A threonine on one of the target's strands offers both its side chain and its backbone to a binding partner, and the starting nanobody uses both. The target is an F5/8 type C domain-containing protein, possibly a single domain of it.

Target sequence: MKKIGEYTCRGRVKRNTTQRITLFDGRFDTGYKVTSFYVLPEDPTVAAEDVTGVLATEPGAATLDWNLGDQRQIAWAGNKSDSSSSTQMTVIDPDNFIVEDLFFYGDNPFGSTSRVNYMITMEKYETTDWRGALAMVRNSAQSSSSTT

Starting nanobody: EVQLQASGGGFVQPGGSLRLSCAASGYIFRYYTMGWFRQAPGKEREFVSAISSNSYGYTYYADSVKGRFTISRDNSKNTVYLQMNSLRAEDTATYYCAPGILYNDDEWKPGVDYWGQGTQVTVSS

Predicted starting complex, target first:
Amino acid sequence: MKKIGEYTCRGRVKRNTTQRITLFDGRFDTGYKVTSFYVLPEDPTVAAEDVTGVLATEPGAATLDWNLGDQRQIAWAGNKSDSSSSTQMTVIDPDNFIVEDLFFYGDNPFGSTSRVNYMITMEKYETTDWRGALAMVRNSAQSSSSTT
Amino acid sequence: EVQLQASGGGFVQPGGSLRLSCAASGYIFRYYTMGWFRQAPGKEREFVSAISSNSYGYTYYADSVKGRFTISRDNSKNTVYLQMNSLRAEDTATYYCAPGILYNDDEWKPGVDYWGQGTQVTVSS
């Protein structure tokens, strides 16, 4: 695969809603790899914020039921802030590759603010054989189907 | 399989109360916001209330029912409830439960195409 660009997607969304991140460019021989994923509170001056987020390849998998065994979930992040410290946790599946859209779901379950911030960086790739890339995506879907 | 079963409707006088129930399959509870919708004769189906799929149970209400209706859930029974208080004649409708995804632009989209039979609520003096 050939790297053809770097991109950032960022926003502020209502907690406990799904945000579609539009990435599909009409080609199945291109895709994205998520390289970083951060979540931040709406108001950094509010104490005891506990922001969480997940990235998924399907909207039904973008939930706070974090499951590293669910192949549709590809990144998980948290930001816990208090008066003396702030801790960012991020886990990203290093084998992630997104051909279509990505879905963000975030929450601030113990905080008083109703919105969460996210920031995602990605690398865009072009395959030398888009038929091979399409077959790779299709084989993953068929393999998941056959295990059910 | 997908199973949605709404119940608890009936006849009630204005100012009265009813409690609706909706039992659903476990995977619907895990992945989808559960919603209540209603349809009066000759009208389009409208959003009433929703409760999120996570353990925090965030709730959403249409303006017309806010303060009078309360949505809740029991995860051990995979059941969503709608407590309807201070009922008015305009609340008369068939009430449906459905799973869906609440997008950040407040657009609710169904997770399945099936609405079930619904339950009739009639409020009359």

Residues are numbered sequentially along each chain, without an antibody numbering scheme. The threonine is target Thr18, which pairs backbone to backbone with the binder's CDR3 loop, while CDR2 lies against target Arg15, Asn16, Pro109 and Phe110. All structures and binding effects here are computed, and only experiments could confirm them. Each variant is built from the best design so far, the incumbent, and compared with it.

The first variant changes tyrosine 32 to histidine and leucine 102 to asparagine. Tyr32 has no steady contact, while Leu102 rests on target Thr17 and bonds through its backbone to Thr18. With these substitutions, the binder is predicted to bind less tightly. No reliable pose emerges, so the contacts cannot explain the loss.

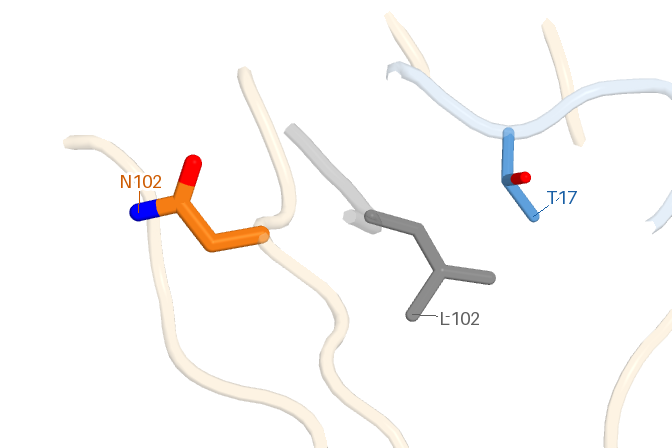
Leucine 102 to asparagine, overlaid on the earlier pose near target Thr17, with the old side chain gray, the new one orange and target residues blue. The close-ups each come from a single predicted structure, whose polar contacts are dashed; the text goes by what most predictions agree on, which may be fewer bonds.

Next come asparagine 54 to leucine and tyrosine 103 to threonine. Asn54 hydrogen-bonds to target Asn16, and Tyr103 lies against target Thr18 and Phe103. The binder is expected to hold on more loosely than the incumbent does. Its placement is uncertain, but leucine's side chain cannot hydrogen-bond and threonine offers less nonpolar surface, so either may contribute.

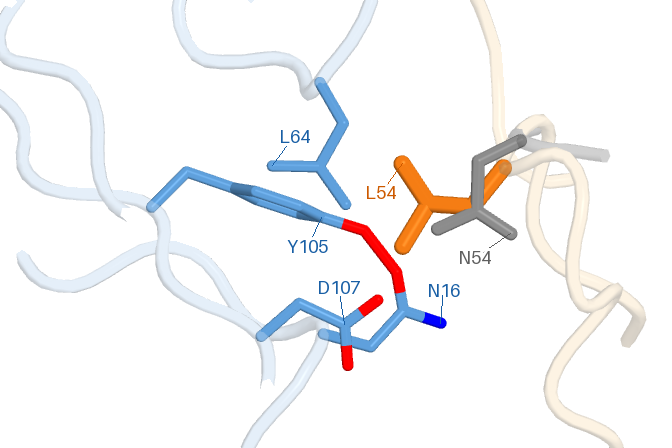
Asparagine 54 to leucine, overlaid on the earlier pose near target Asn16, Leu64 and Asp107.

Another variant combines arginine 30 to serine, tyrosine 58 to leucine and isoleucine 101 to threonine. Arg30 has no lasting contact, Tyr58 leans on target Arg15 and Asn16, and Ile101 sits against target Thr18 and Pro59. Swapped into the incumbent, these changes impair predicted binding. The pose is unresolved, though a more polar residue at 101 may suit the target's proline poorly.

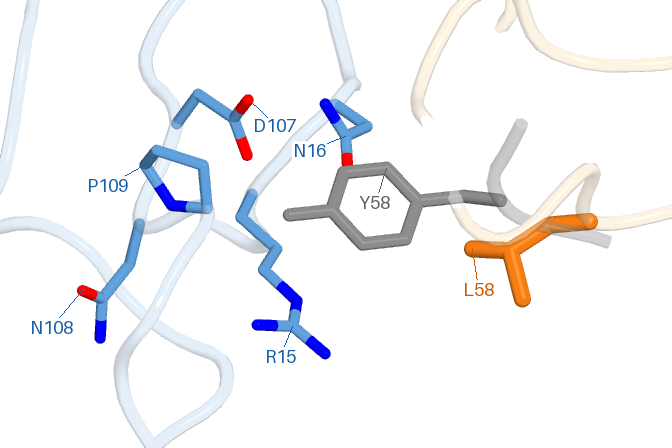
Tyrosine 58 to leucine, with target Arg15, Asn16 and Pro109.

Tyrosine 31 to valine is paired with tyrosine 103 to leucine. Tyr31 only grazes target Thr63, while Tyr103 covers target Thr18 and Phe103. This variant's affinity is estimated to be lower than the incumbent's. Without a dependable pose, neither substitution can be singled out.

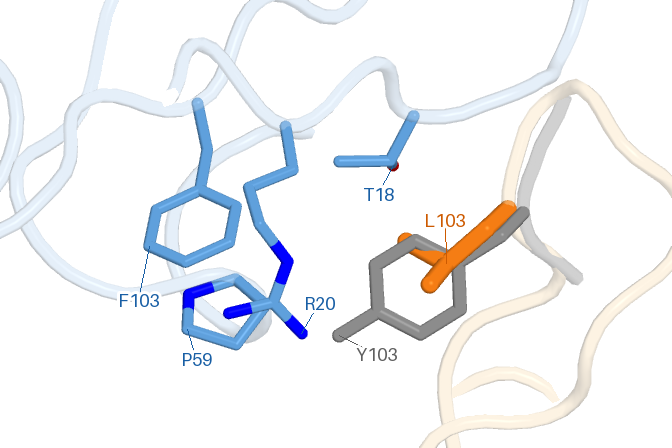
Tyrosine 103 to leucine, with target Thr18, Pro59 and Phe103.

Now asparagine 104 goes to tryptophan and aspartate 106 to glutamate. Asn104 touches target Val13 and hydrogen-bonds to Thr17, Gln19 and the backbones of Lys14 and Thr18. Asp106 forms a salt bridge with target Lys14. With this pair, the modelled binder appears to bind less tightly, and it finds no clear position. Glutamate keeps the charge, so the likelier cause is a bulky ring displacing a small, well-connected amide.

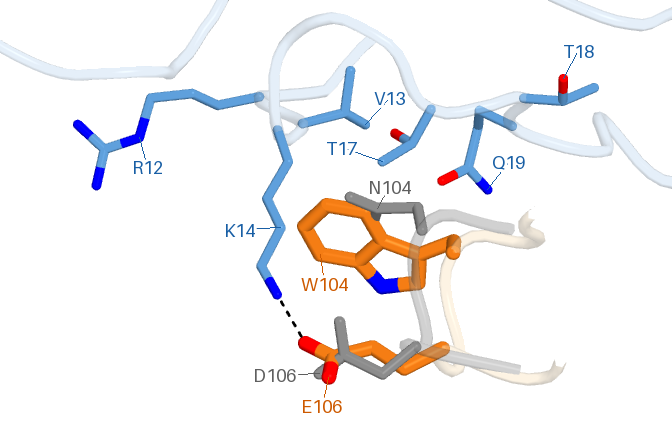
Asparagine 104 to tryptophan and aspartate 106 to glutamate, with target Val13, Lys14, Thr17, Thr18 and Gln19.

The next variant joins leucine 102 to asparagine with tyrosine 103 to leucine. Leu102 contacts target Thr17 and Thr18, and Tyr103 contacts target Thr18 and Phe103. The binder is predicted to hold on more tightly, and it becomes the incumbent.

Asn102 keeps the backbone bond but leaves Thr17, Leu103 retains the tyrosine's partners, and the pose shifts. Binder Thr33 gains a hydrogen bond to target Asn16, and Tyr58 gains one to target Arg15. Asn104 gives up target Val13, Lys14 and Thr17 and bonds to the backbone of Arg20. Both substitutions appeared earlier in losing variants, so they may work together to let the loop reseat along the strand.

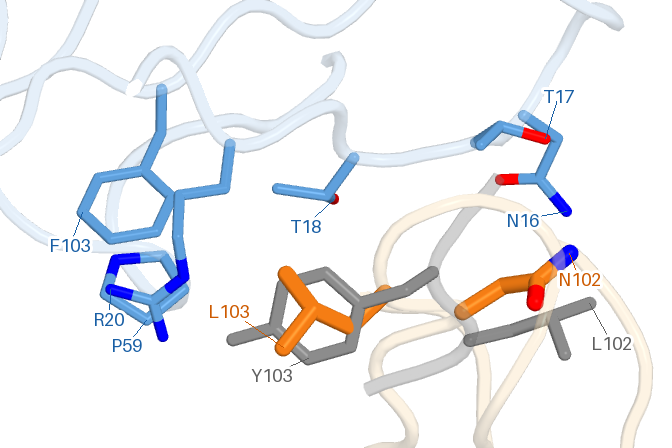
Leucine 102 to asparagine and tyrosine 103 to leucine, with target Thr17, Thr18, Arg20 and Phe103.

Tyrosine 31 to arginine is then tried with leucine 103 to tyrosine. Tyr31 now rests on target Asp65, and Leu103 on target Thr18 and Phe103. These changes severely impair computed binding and leave no trustworthy pose. The shifted loop may lack room for the larger ring, although the arginine could share the blame.

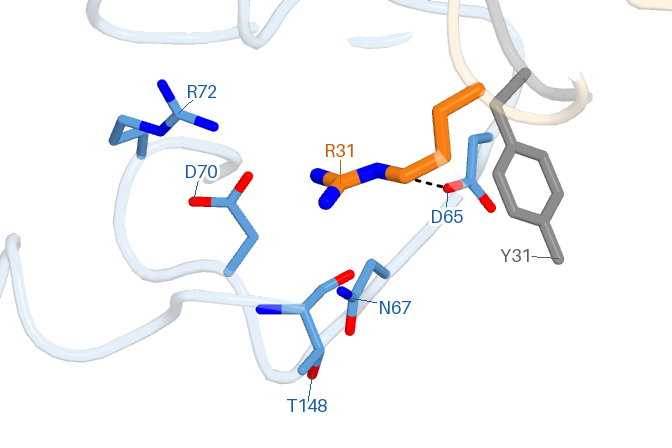
Tyrosine 31 to arginine, with target Asp65, Asn67 and Asp70.

Tyrosine 32 to histidine returns, alongside tyrosine 58 to glutamine. Tyr32 lies against target Thr63, and Tyr58 both leans on and hydrogen-bonds to target Arg15. Affinity is estimated to be higher than the incumbent's, so both substitutions are kept.

His32 only brushes target Thr63 and Asp65, and Gln58 stays against Arg15 without the hydrogen bond. Binder Tyr56 loses target Phe110 and gains Arg15. The contacts do not readily explain the gain, though smaller side chains may let the loops settle better.

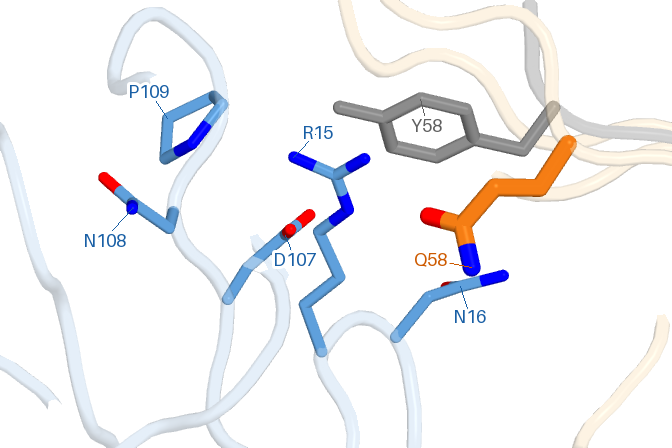
Tyrosine 58 to glutamine, with target Arg15, Asn16 and Pro109.

The following variant takes glutamine 58 to tyrosine and asparagine 102 to leucine. Gln58 touches target Arg15, and Asn102 pairs with the backbone of target Thr18. With these reversions, the binder is predicted to bind far less tightly, and its pose is undefined. Both residues served in the starting design, which suggests that their fit depends on their neighbours.

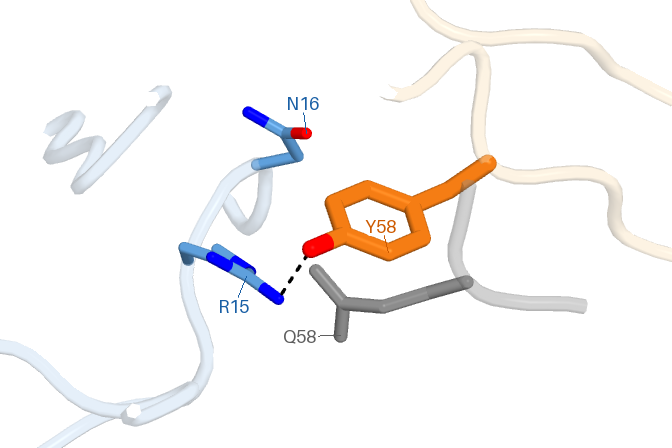
Glutamine 58 to tyrosine, with target Arg15 and Asn16.

Threonine 33 to serine, asparagine 54 to tryptophan and glutamine 58 to tyrosine come together next. Thr33 hydrogen-bonds to target Asn16, Asn54 now bonds to target Asp107, and Gln58 lies on target Arg15. The binder is expected to hold on much more loosely. No convincing pose forms, perhaps because the added rings crowd CDR2 against a polar surface.

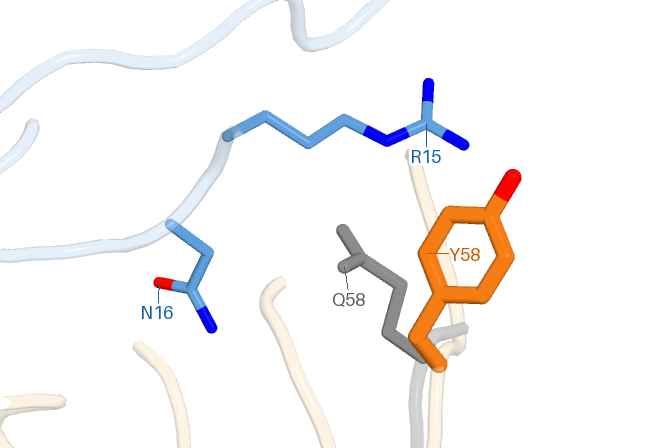
Glutamine 58 to tyrosine, overlaid on the earlier pose near target Arg15 and Asn16.

Another variant changes serine 53 to proline, glycine 100 to leucine and lysine 109 to isoleucine. Ser53 skims target Leu64, and the other two make no steady contact. Swapped into the incumbent, they greatly boost predicted binding, and all three are carried forward.

Ile109 settles against target Pro59, a good nonpolar match. Pro53 lightly touches target Asn16 and Leu64, and Leu100 still has no steady partner. Adding proline and removing glycine both restrict backbone motion, which may help hold the loops in shape, but the credit cannot be divided.

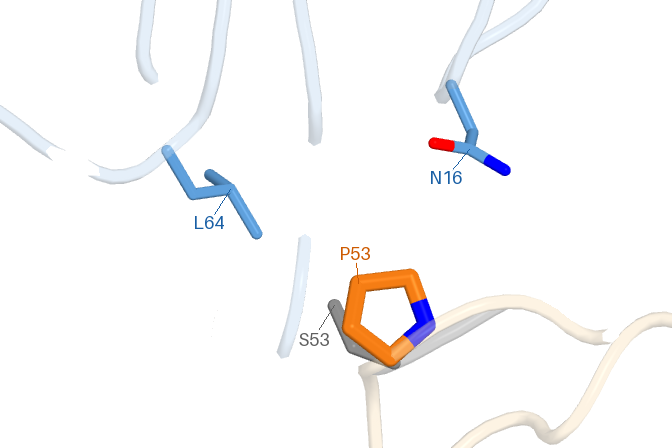
Serine 53 to proline, with target Asn16 and Leu64.

Tyrosine 56 to aspartate is tested with isoleucine 109 to alanine. Tyr56 lies against target Arg15 and Pro109 and hydrogen-bonds to Asp107, while Ile109 covers target Pro59. Estimated affinity is far lower than the incumbent's, with no reliable placement. Both substitutions remove packing surface, and the new aspartate may be repelled by target Asp107.

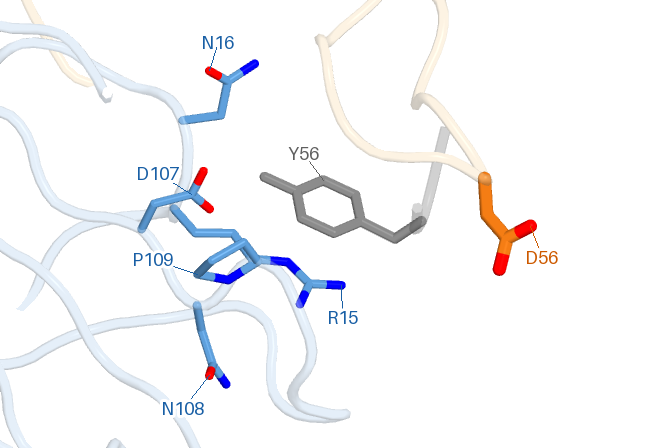
Tyrosine 56 to aspartate, overlaid on the earlier pose near target Arg15, Asp107 and Pro109.

Then come leucine 103 to glutamate and aspartate 105 to arginine. Leu103 sits on target Thr18 and Phe103, and Asp105 now forms a salt bridge with target Lys14. With this pair, the modelled binder appears to bind much less tightly. The pose is uncertain, but the likely costs are a charge on a nonpolar patch and a positive side chain facing a lysine.

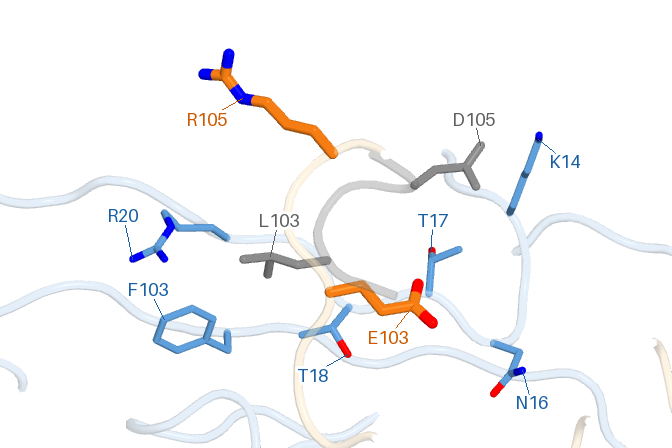
Leucine 103 to glutamate and aspartate 105 to arginine, overlaid on the earlier pose near target Lys14, Thr18 and Phe103.

In CDR1, tyrosine 31 goes to arginine and histidine 32 to phenylalanine. Tyr31 rests on target Leu64 and Asp65, and His32 on target Thr63. The binder is predicted to hold on more loosely than the incumbent does. Arg31 forms a salt bridge with Asp65 but loses Leu64, while Phe32 still touches Thr63. A surface salt bridge may not repay the lost packing, or phenylalanine may fit less well than histidine.

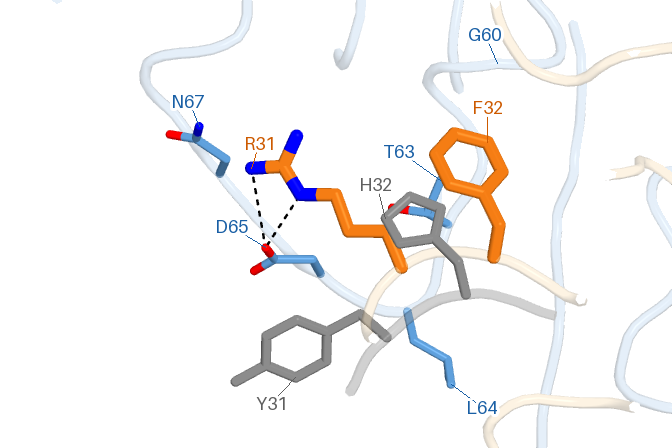
Tyrosine 31 to arginine and histidine 32 to phenylalanine, with target Thr63, Leu64 and Asp65.

Isoleucine 101 to aspartate accompanies asparagine 104 to threonine. Ile101 contacts target Thr18 and Pro59, and Asn104 hydrogen-bonds to target Gln19 and the backbones of Thr18 and Arg20. These changes sharply impair computed binding, and no settled pose remains. Aspartate probably suits the nonpolar contact poorly, and threonine may not reach the amide's partners.

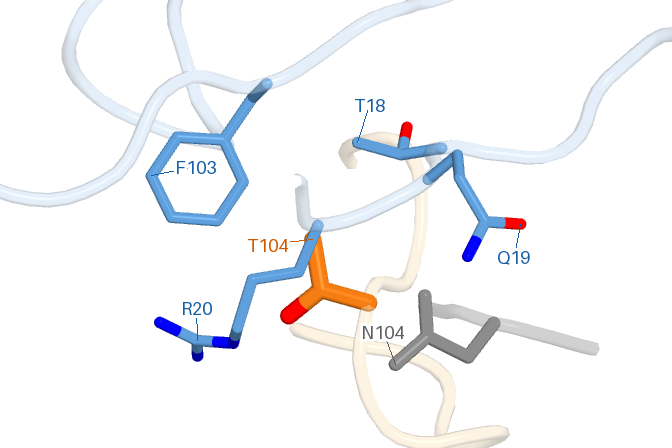
Asparagine 104 to threonine, overlaid on the earlier pose near target Thr18, Gln19 and Arg20.

Histidine 32 to tyrosine is combined with leucine 103 to tyrosine. His32 touches target Thr63, and Leu103 touches target Thr18 and Phe103. Affinity is estimated to be far below the incumbent's, without a dependable pose. Both variants that restore Tyr103 fare badly, which suggests that the reseated loop prefers leucine, though neither isolates it.

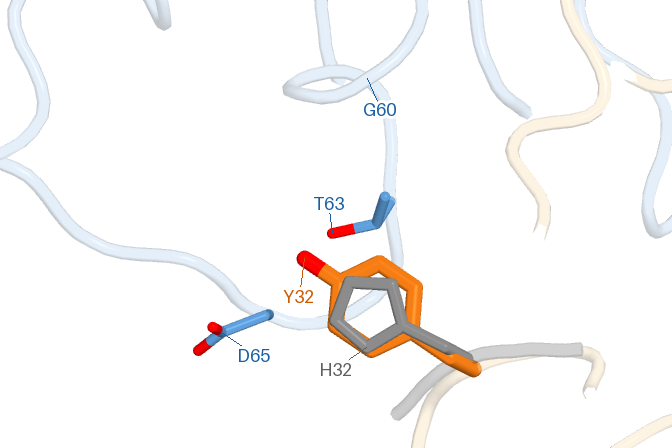
Histidine 32 to tyrosine, overlaid on the earlier pose near target Gly60, Thr63 and Asp65.

Tyrosine 27 to glutamine is tried with glycine 111 to asparagine. Tyr27 lies against target Asp65 and hydrogen-bonds to it, while Gly111 grazes target Gly60. The binder is predicted to bind about as tightly, and the incumbent stays. Gln27 keeps the hydrogen bond but loses the packing, while Asn111 rests on Gly60 and bonds to its backbone. The loss and gain may offset each other.

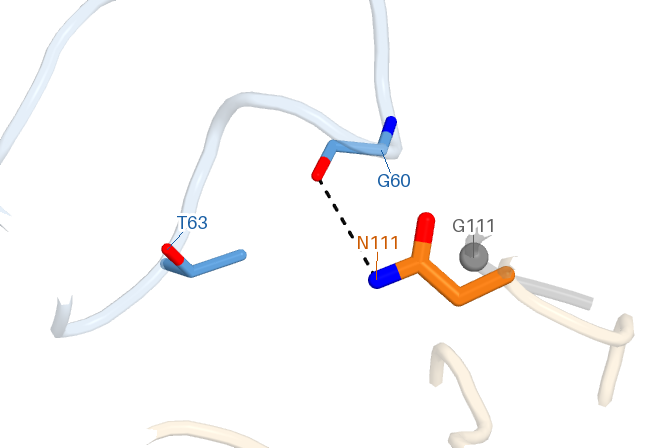
Glycine 111 to asparagine, with target Gly60 and Thr63.

The best design overall therefore carries His32, Pro53, Gln58, Leu100, Asn102, Leu103 and Ile109. Its modelled interface is well defined, and it is predicted to bind far more tightly than the starting nanobody.

Final nanobody: EVQLQASGGGFVQPGGSLRLSCAASGYIFRYHTMGWFRQAPGKEREFVSAISPNSYGQTYYADSVKGRFTISRDNSKNTVYLQMNSLRAEDTATYYCAPLINLNDDEWIPGVDYWGQGTQVTVSS

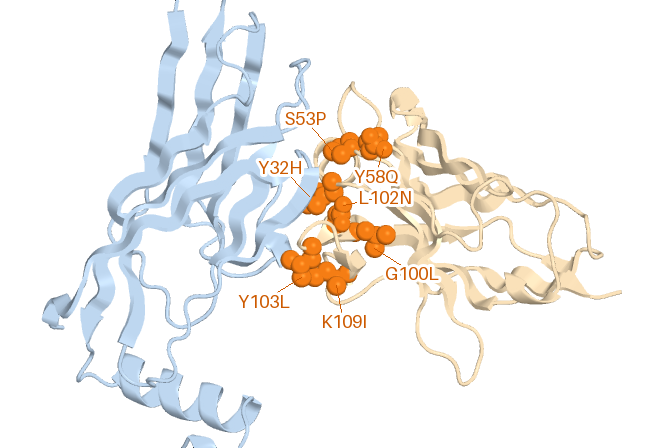
The final complex, with the target pale blue, the binder pale orange and side chains that differ from the start as orange spheres.

The predictions favor a CDR3 that pairs with the backbone of target Thr18 through Asn102 and Asn104, with the latter also bonding to target Gln19 and Arg20. They favor aliphatic side chains at binder positions 101, 103 and 109 to cover target Thr18, Pro59 and Phe103, and an acidic residue at 105 facing target Lys14.

Around that core, the preferred binder offers hydrogen bonds to target Asn16 from Thr33 and framework Tyr60, and to target Asp107 from Asn54 and Tyr56. Its tyrosines at 56 and 31 cover target Arg15 and Pro109, and Leu64 and Asp65, respectively. Histidine at 32, glutamine at 58, proline at 53 and leucine at 100 belong to the favored combination, though their separate effects are unknown.

The predictions discourage charges on the nonpolar patch, like charges facing target Lys14 or Asp107, tryptophan in place of the hydrogen-bonding asparagines, and a return to tyrosine at 32, 58 or 103 once the pose has shifted. Because every variant changes several residues, these preferences are best read as applying in combination.